Mutating a nanobody against an Azospirillum cation transporter

The starting design was a 116-residue nanobody modelled against a cation transporter from Azospirillum doebereinerae, possibly just one domain of it. All structures and binding effects described here were inferred by computation, and none was observed experimentally.

Target: MTDPHPLLRFVSLLSIAHHIPGRIRLKLAAKDTDLADAIAQAKRFGRLVTEAPGIRSVNVNLLARSCVVEYDADRIPPAAWGDLLAGTPSDAAERLLRALTPPAGAA

Starting nanobody: EVQLVESGGGQVETGGSLRLSCQASGSVDSILFMAWFRQRPGKEREFVATINIYTGSATYGSSVKGRFTISRDNAKSTVYLQMNSLKPEDTAVYYCYALSILGSSWGQGTQVTVSS

Predicted starting complex, target first:
């Protein structure tokens, strides 16, 4: 049986802890999961987000299981984050998801 | 790509129930959310319910909360919409939606008609 896409699994566990335009705190929902796996996925997510167009910085707090993402609100509409995490269809949420999950082999 | 096929629509009297199904095929491992939308006569398409495929967490539109229940069967790549206490205002074409890393996919829609 094919495992789900690891990044999608990680994104599905995120919630918005605090958000203002240009700065969002994302928190990982607590579950009884292997801590080493959670750290590995958080590091992969942080690197991918840091390289995405419109992202200015990512600051990970492993103890709090959260990260703060600073982004260009002119390039990433603030509503895209809530739309993506809630599953609301919007062009901005689709563009954000694709920016956070580039195709294999993309530079 | 992801393909979506809805079924279960039909006609029912006020106060009745229907259960809609939406089966996904293709790149189903790429799906993050599945959802139901509807388009009532003369209105724009509106959100009904969404479910996170990995967690099962569901969210509902205010007009259907308490009456409709979205659920999933990941083994069958299928989501359901259980519609109870139906009203004439629920008459609409119901569309299945999937958000995946490959983009958005929509079904063809299934008609639900609630008679007085």
């Amino acid at each position: 049986m094919t495992d789900p896409h690891p990044l999608l699994r990680f994104v599905s566990l995120l919630s918005i802890a605090h958000h203002i335009p240009g700065r969002i705190r994302l928190k990982l929902a607590a579950k009884d999961t292997d801590l080493a796996d959670a750290i590995a996925q958080a590091k992969r997510f942080g690197r991918l987000v840091t390289e995405a167009p419109g992202i200015r910085s990512v600051n990970v707090n492993l103890l709090a299981r959260s990260c703060v993402v600073e982004y260009d609100a002119d390039r990433i509409p603030p509503a895209a984050w809530g739309d993506l995490l809630a599953g609301t269809p919007s062009d901005a949420a689709e563009r954000l998801l694709r920016a956070l999950t580039p195709p294999a082999g993309a530079a | 790509e992801v393909q979506l096929v809805e079924s279960g629509g039909g006609q029912v009297e006020t106060g009745g129930s229907l259960r809609l199904s939406c089966q996904a095929s293709g790149s189903v491992d790429s799906i993050l959310f599945m959802a139901w939308f509807r388009q009532r006569p003369g209105k724009e398409r509106e959100f009904v319910a969404t479910i996170n495929i990995y967690t099962g967490s569901a969210t509902y539109g205010s007009s259907v909360k308490g009456r409709f229940t979205i659920s999933r069967d990941n083994a069958k790549s299928t989501v359901y919409l259980q519609m109870n206490s139906l009203k004439p205002e629920d008459t609409a074409v119901y569309y299945c939606y999937a958000l995946s890393i490959l983009g958005s996919s929509w079904g063809q829609g299934t008609q639900v008609t609630v008679s007085s």

Numbering is sequential along each chain, with no antibody scheme. The nanobody sat across the target's N-terminal segment and a later helix-loop-helix stretch. In CDR1, Asp29 lay against target Thr2, and Phe33 against target Ala86 and Gly87. Tyr54 of CDR2 covered target Pro4, Leu8, Arg9 and Ser12, while framework Phe37 and CDR3 Tyr97 met target Pro89. Further along CDR3, Leu99 rested on target Glu94 and Leu97, Ile101 reached target His5, Leu8 and Thr101, and Ser104 hydrogen-bonded to target Glu94.

1. Lysine in place of Ser104 gave a predicted gain in binding. Where serine had offered one hydrogen bond to target Glu94, lysine formed salt bridges with both Asp91 and Glu94, lay along Glu94 and added a backbone hydrogen bond to it. A long, positive side chain probably suited this acidic pair. This candidate became the parent sequence, the design on which further mutations were made.

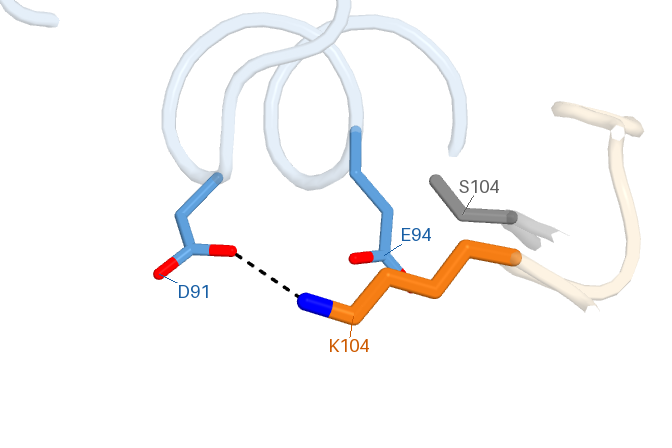
Lysine in place of Ser104 beside target Asp91 and Glu94, with the old side chain gray, the new one orange and target residues blue. Only one of the repeated predictions is pictured each time, with dashes for its possible hydrogen bonds; the description keeps to bonds found in a majority of the models.

2. With phenylalanine in place of Ile101, computed binding stayed about level. The ring kept isoleucine's contacts with target Leu8, Leu97 and Thr101 and added His5 and Leu7. However, nanobody Tyr54 lost a hydrogen bond to the backbone of target His5, perhaps offsetting the extra packing. The parent sequence was kept.

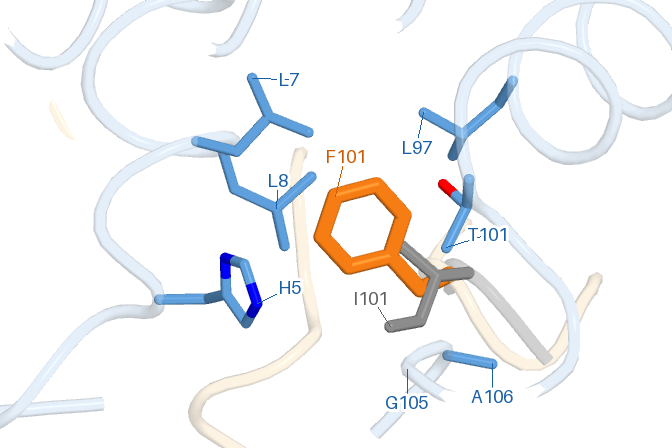
Phenylalanine in place of Ile101, with target His5, Leu7, Leu8, Leu97 and Thr101.

3. Tyrosine in place of Ser30 brought no appreciable predicted change. The CDR1 serine had only grazed target Leu8, whereas tyrosine rested against His5. Again the nanobody's Tyr54 gave up its hydrogen bond to that histidine's backbone, and the mutation was not adopted.

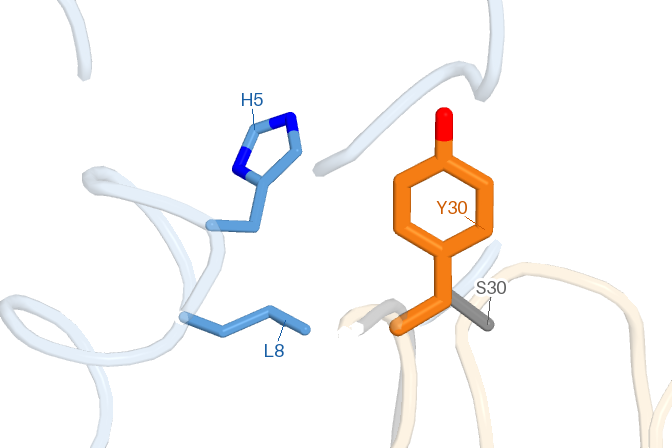
Tyrosine in place of Ser30, with target His5 and Leu8.

4. Glutamate in place of Thr55 was predicted to destabilize the complex. The CDR2 threonine had sat against target Ser12, but the mutant could not be placed reliably on the target, leaving no new contacts to interpret. A longer, charged side chain may have been hard to accommodate there. Threonine stayed.

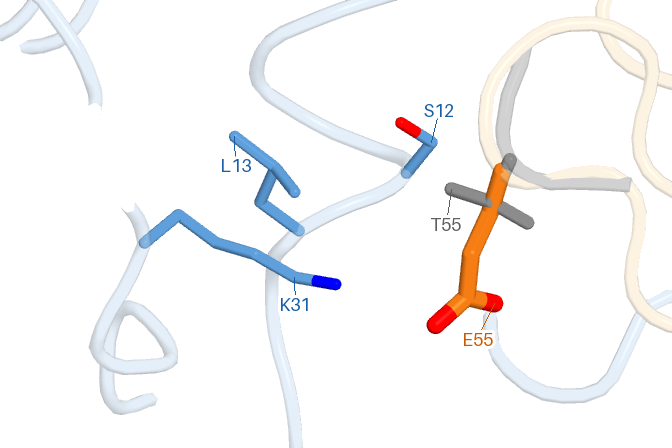
Glutamate in place of Thr55, with target Ser12, Leu13 and Lys31.

5. Computed binding went down with leucine in place of Phe33. The ring had lain across target Gly87 and Pro89, and the leucine candidate had no dependable binding orientation. Flat aromatic faces often fit well against glycine and proline, which may be why the parent sequence fared better.

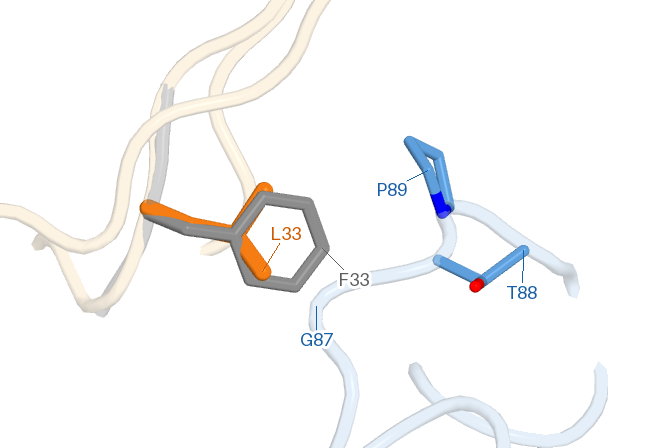
Leucine in place of Phe33, with target Gly87, Thr88 and Pro89.

6. Phenylalanine in place of Leu32 was predicted to stabilize the complex. Leucine had touched target Leu84 and Leu97; the ring kept Leu84 and reached Leu8, Val11 and Ser12, spanning two helices. Nanobody Asn74 also gained a main-chain hydrogen bond with target Met1, although Asn52 and Tyr54 each lost a hydrogen bond to the target. Broader coverage of this largely hydrophobic patch may have helped in this background. The mutation was carried forward.

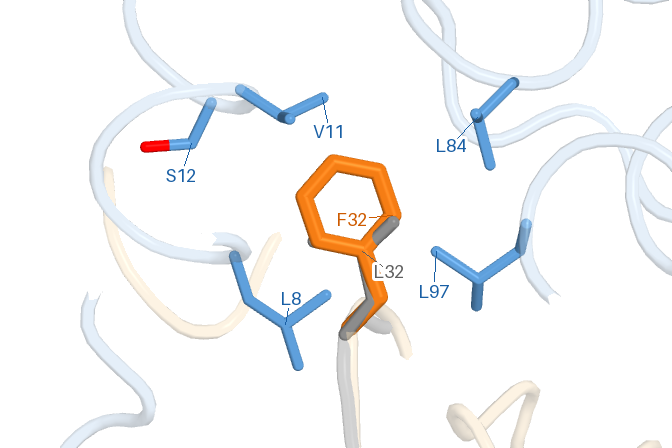
Phenylalanine in place of Leu32, with target Leu8, Val11, Ser12, Leu84 and Leu97.

7. Arginine in place of Gly103 produced a predicted loss. The CDR3 glycine had lain at the fringe of target Glu94 and Arg98, and the arginine only brushed Arg98, a residue of like charge. Despite a few new contacts elsewhere, nanobody Phe33 came away from target Thr88 and Pro89. Glycine was retained.

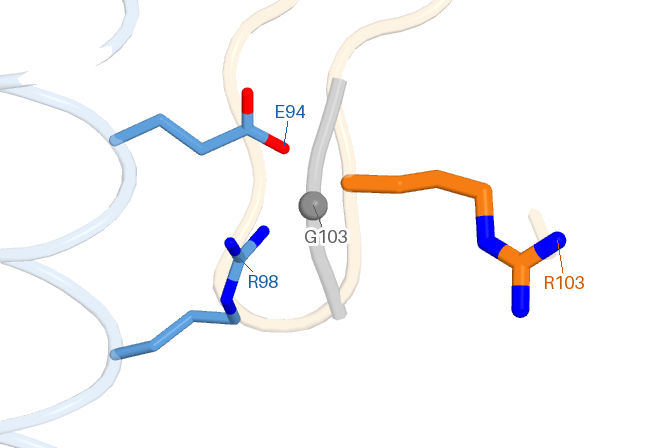
Arginine in place of Gly103, with target Glu94 and Arg98.

8. Leucine in place of Gly103 also sent computed binding down. It too merely skimmed target Arg98, and nanobody Phe33 again lost target Thr88, although Tyr97 gained a hydrogen bond to target Glu94. Charge repulsion could not account for both results. More likely, the loop benefited from glycine's small size or backbone freedom, and the parent sequence kept it.

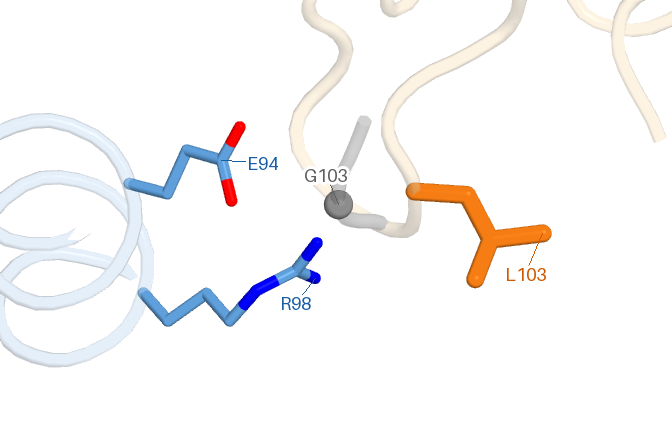
Leucine in place of Gly103, with target Glu94 and Arg98.

9. For isoleucine in place of Asn52, the predicted gain was large. The CDR2 asparagine had made only glancing contact with target Ser12. Isoleucine lightly touched Ser12, Leu84, Leu85, Ala86 and Gly87, and nanobody Asp29 gained a main-chain hydrogen bond with target His5. Removing a poorly partnered amide from mostly nonpolar surroundings plausibly helped, but such light contacts did not explain the size of the effect. This became the parent sequence.

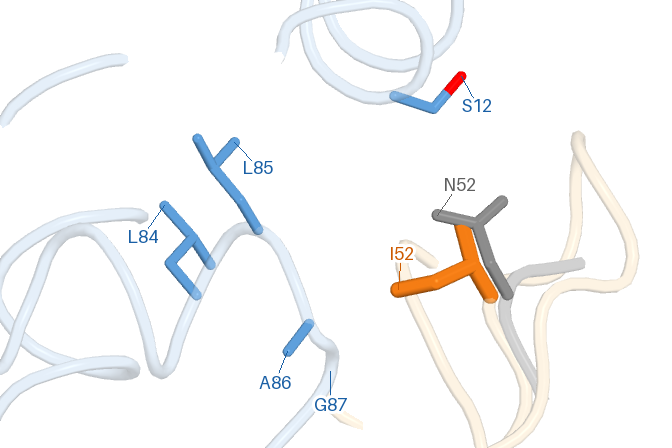
Isoleucine in place of Asn52, with target Ser12 and Leu84 through Gly87.

10. Tyrosine in place of Thr50, lysine in place of Leu99 and tyrosine in place of Lys104 together caused a large predicted loss. No trustworthy arrangement of the complex emerged. In the parent sequence, Thr50 had hydrogen-bonded to the backbone of target Gly87, Leu99 had rested on target Glu94 and Leu97, and Lys104 had paired with target Asp91 and Glu94. All three side chains changed character at once, so none could be singled out, and the candidate was dropped.

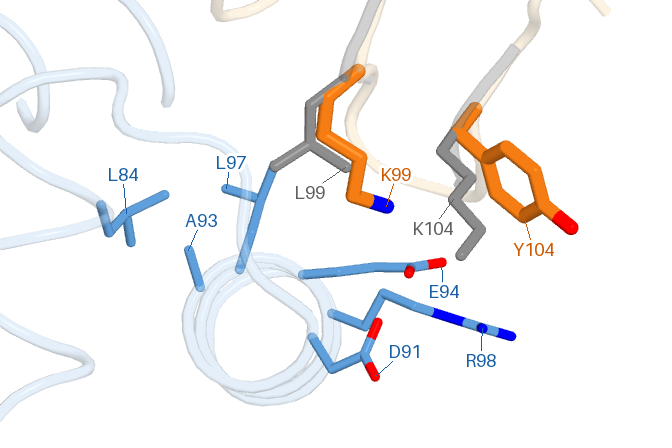
Tyrosine in place of Lys104 and lysine in place of Leu99, laid onto the parent sequence's pose, with target Leu84, Asp91, Ala93, Glu94, Leu97 and Arg98.

11. Valine in place of Thr50 was predicted to destabilize the complex severely. Nearly the same shape as threonine, valine still lay against target Gly87 but had no hydroxyl to bond with its backbone. Nanobody Phe33 also lost target Thr88. The hydrogen bond probably helped to seat this target loop, and threonine was kept.

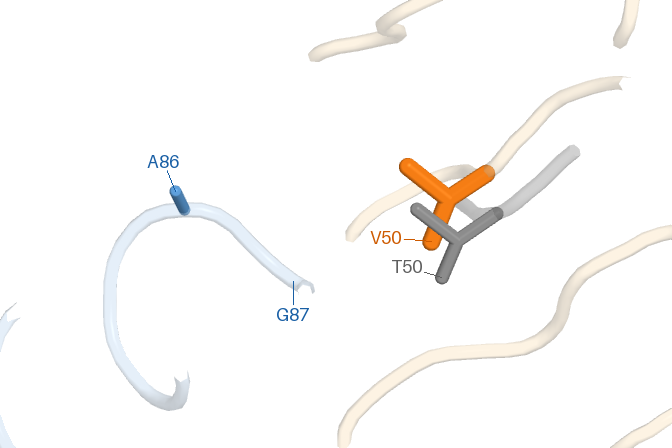
Valine in place of Thr50, with target Ala86 and Gly87.

12. Isoleucine in place of Val28 left computed binding essentially unchanged. Both CDR1 side chains rested on target Met1, so the extra carbon found no new partner, and nanobody Asp29 lost a hydrogen bond to the backbone of target Thr2. The parent sequence stood.

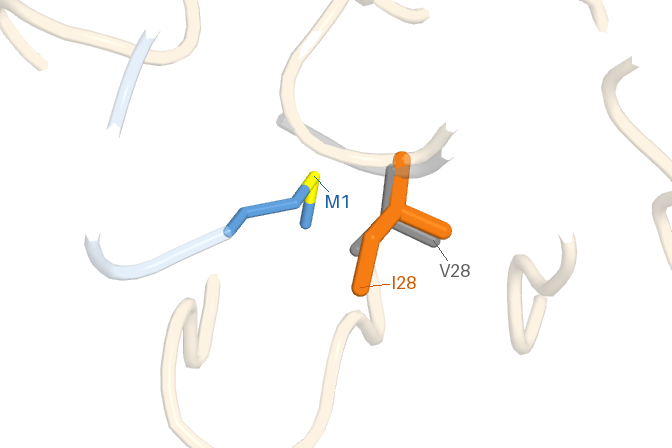
Isoleucine in place of Val28, with target Met1.

13. Arginine in place of Val28 was likewise neutral in the prediction, and was set aside. It too leaned on target Met1, while nanobody Asp29 gained a hydrogen bond to that residue's backbone. Tolerance of both branched and charged side chains suggested a fairly exposed position.

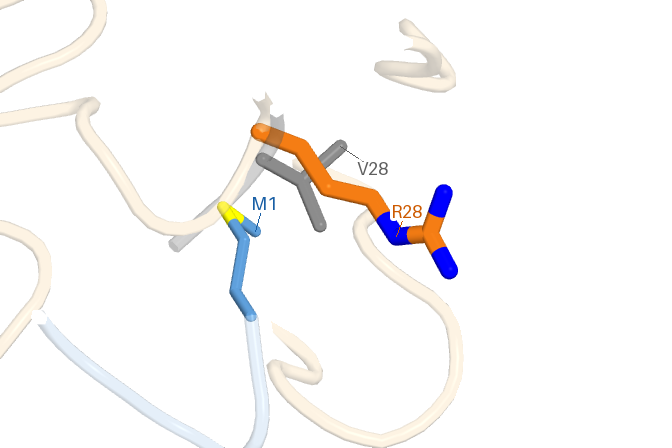
Arginine in place of Val28, with target Met1.

14. With arginine in place of Ile31, leucine in place of Ile52 and asparagine in place of Leu99, computed binding went down sharply. Arg31 kept only a faint contact with target Leu8, losing Met1. Leu52 settled against target Ala86 and Gly87 but left Ser12, Leu84 and Leu85. Asn99 scarcely reached target Glu94 and Leu97, where leucine had packed, and nanobody Val28 and Asp29 lost contacts with the target's N-terminus. Weaker nonpolar packing was a plausible cause, but the mutations could not be judged separately. None was kept.

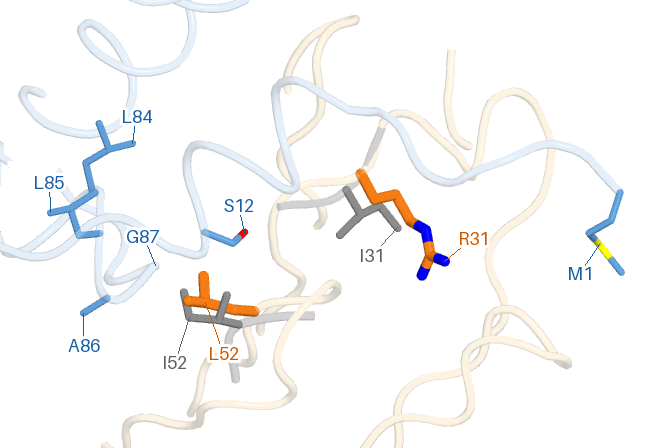
Leucine in place of Ile52 and arginine in place of Ile31, with target Met1, Ser12 and Leu84 through Gly87.

15. Restoring leucine in place of Phe32 made little difference to computed binding. This time leucine reached target Leu8 and Val11 as well as Leu84 and Leu97, giving up only Ser12 among the ring's contacts. The earlier advantage of phenylalanine therefore seemed to depend on background, perhaps fading once Ile52 was present. Phe32 remained in the parent sequence.

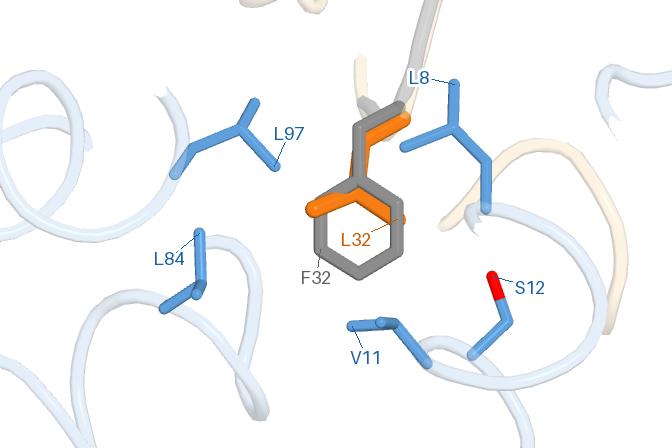
Leucine in place of Phe32, with target Leu8, Val11, Ser12, Leu84 and Leu97.

16. Aspartate in place of Ser100 yielded neither a predicted gain nor a loss. Both CDR3 side chains only skirted target Leu97, and the new charge found no partner on the target. Nanobody Tyr54 lost its packing against target Ser12 without evident cost. Serine stayed.

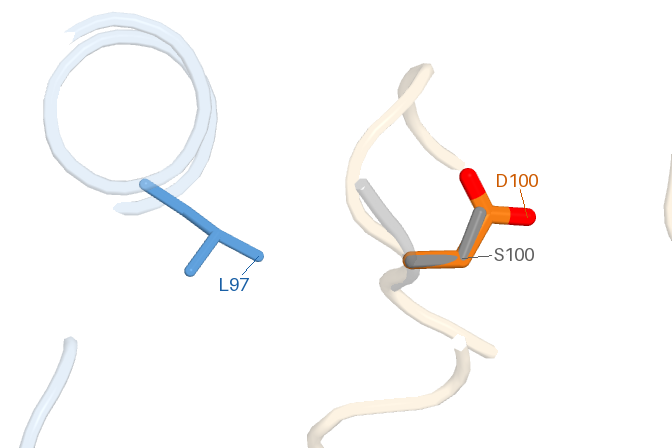
Aspartate in place of Ser100, with target Leu97.

17. Isoleucine in place of Val28, tyrosine in place of Ser30 and phenylalanine in place of Ile101 were together predicted to stabilize the complex. Ile28 stayed on target Met1, and Tyr30 lay against target His5. Phe101 kept isoleucine's contacts with target His5, Leu8 and Thr101, added Leu7, Leu97 and Pro102, and made a backbone hydrogen bond to target Thr101. Nanobody Asp29 lost hydrogen bonds to target Thr2 and Asp3. Each mutation had been neutral alone, the two aromatics in an earlier parent sequence, so the gain could have reflected the combination or the changed background. All three were kept.

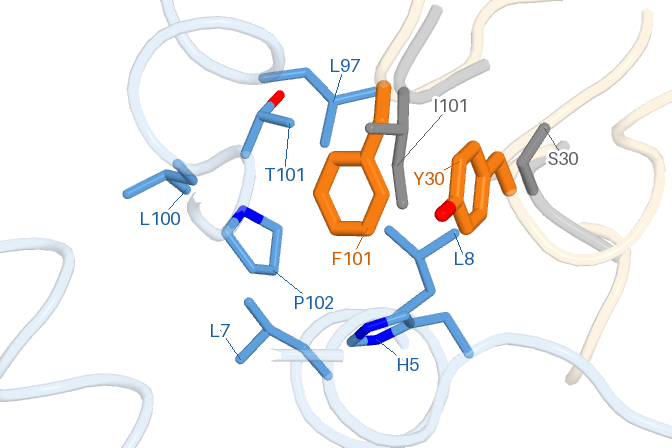
Phenylalanine in place of Ile101 and tyrosine in place of Ser30, with target His5, Leu7, Leu8, Leu97, Leu100, Thr101 and Pro102.

That candidate was the best overall, with a confidently modelled interface and a large predicted gain over the start. It carried six mutations, to Ile28, Tyr30, Phe32, Ile52, Phe101 and Lys104.

Final nanobody: EVQLVESGGGQVETGGSLRLSCQASGSIDYIFFMAWFRQRPGKEREFVATIIIYTGSATYGSSVKGRFTISRDNAKSTVYLQMNSLKPEDTAVYYCYALSFLGKSWGQGTQVTVSS

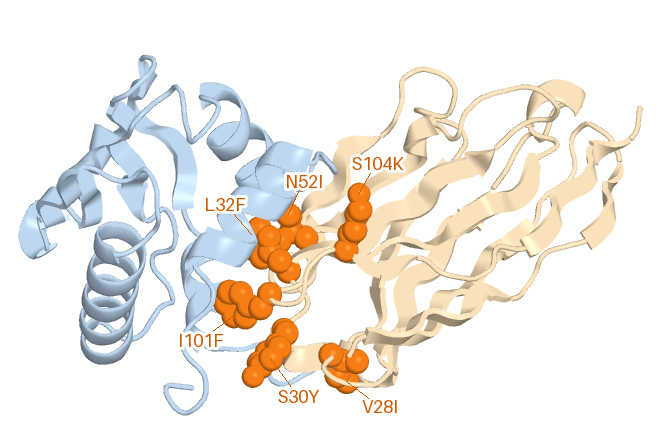
The final complex, with the target pale blue, the nanobody pale orange and side chains that differ from the start as orange spheres.

Against this target, the predictions favored nonpolar coverage of the helices, supported by two polar anchors. The anchors were nanobody Lys104, whose positive charge met target Asp91 and Glu94, and Thr50, whose hydroxyl bonded to the backbone of target Gly87. The target loop from Gly87 to Pro89 favored an aromatic ring at nanobody position 33, with Phe37, Phe47 and Tyr97 also gathered around the proline. Isoleucine was strongly preferred to asparagine at nanobody position 52, and either phenylalanine or leucine at 32 ultimately served against target Leu8, Val11 and Leu84. Aromatics at nanobody positions 30 and 101, both meeting target His5, were favored only as part of a combination, while 28 and 100 tolerated charge.

The predictions argued against removing the Thr50 hydroxyl, exchanging the Phe33 ring for leucine, putting glutamate at 55 or adding bulk at Gly103. They also gave reason to keep nanobody Leu99 nonpolar against target Leu97, though it was only ever changed alongside other residues.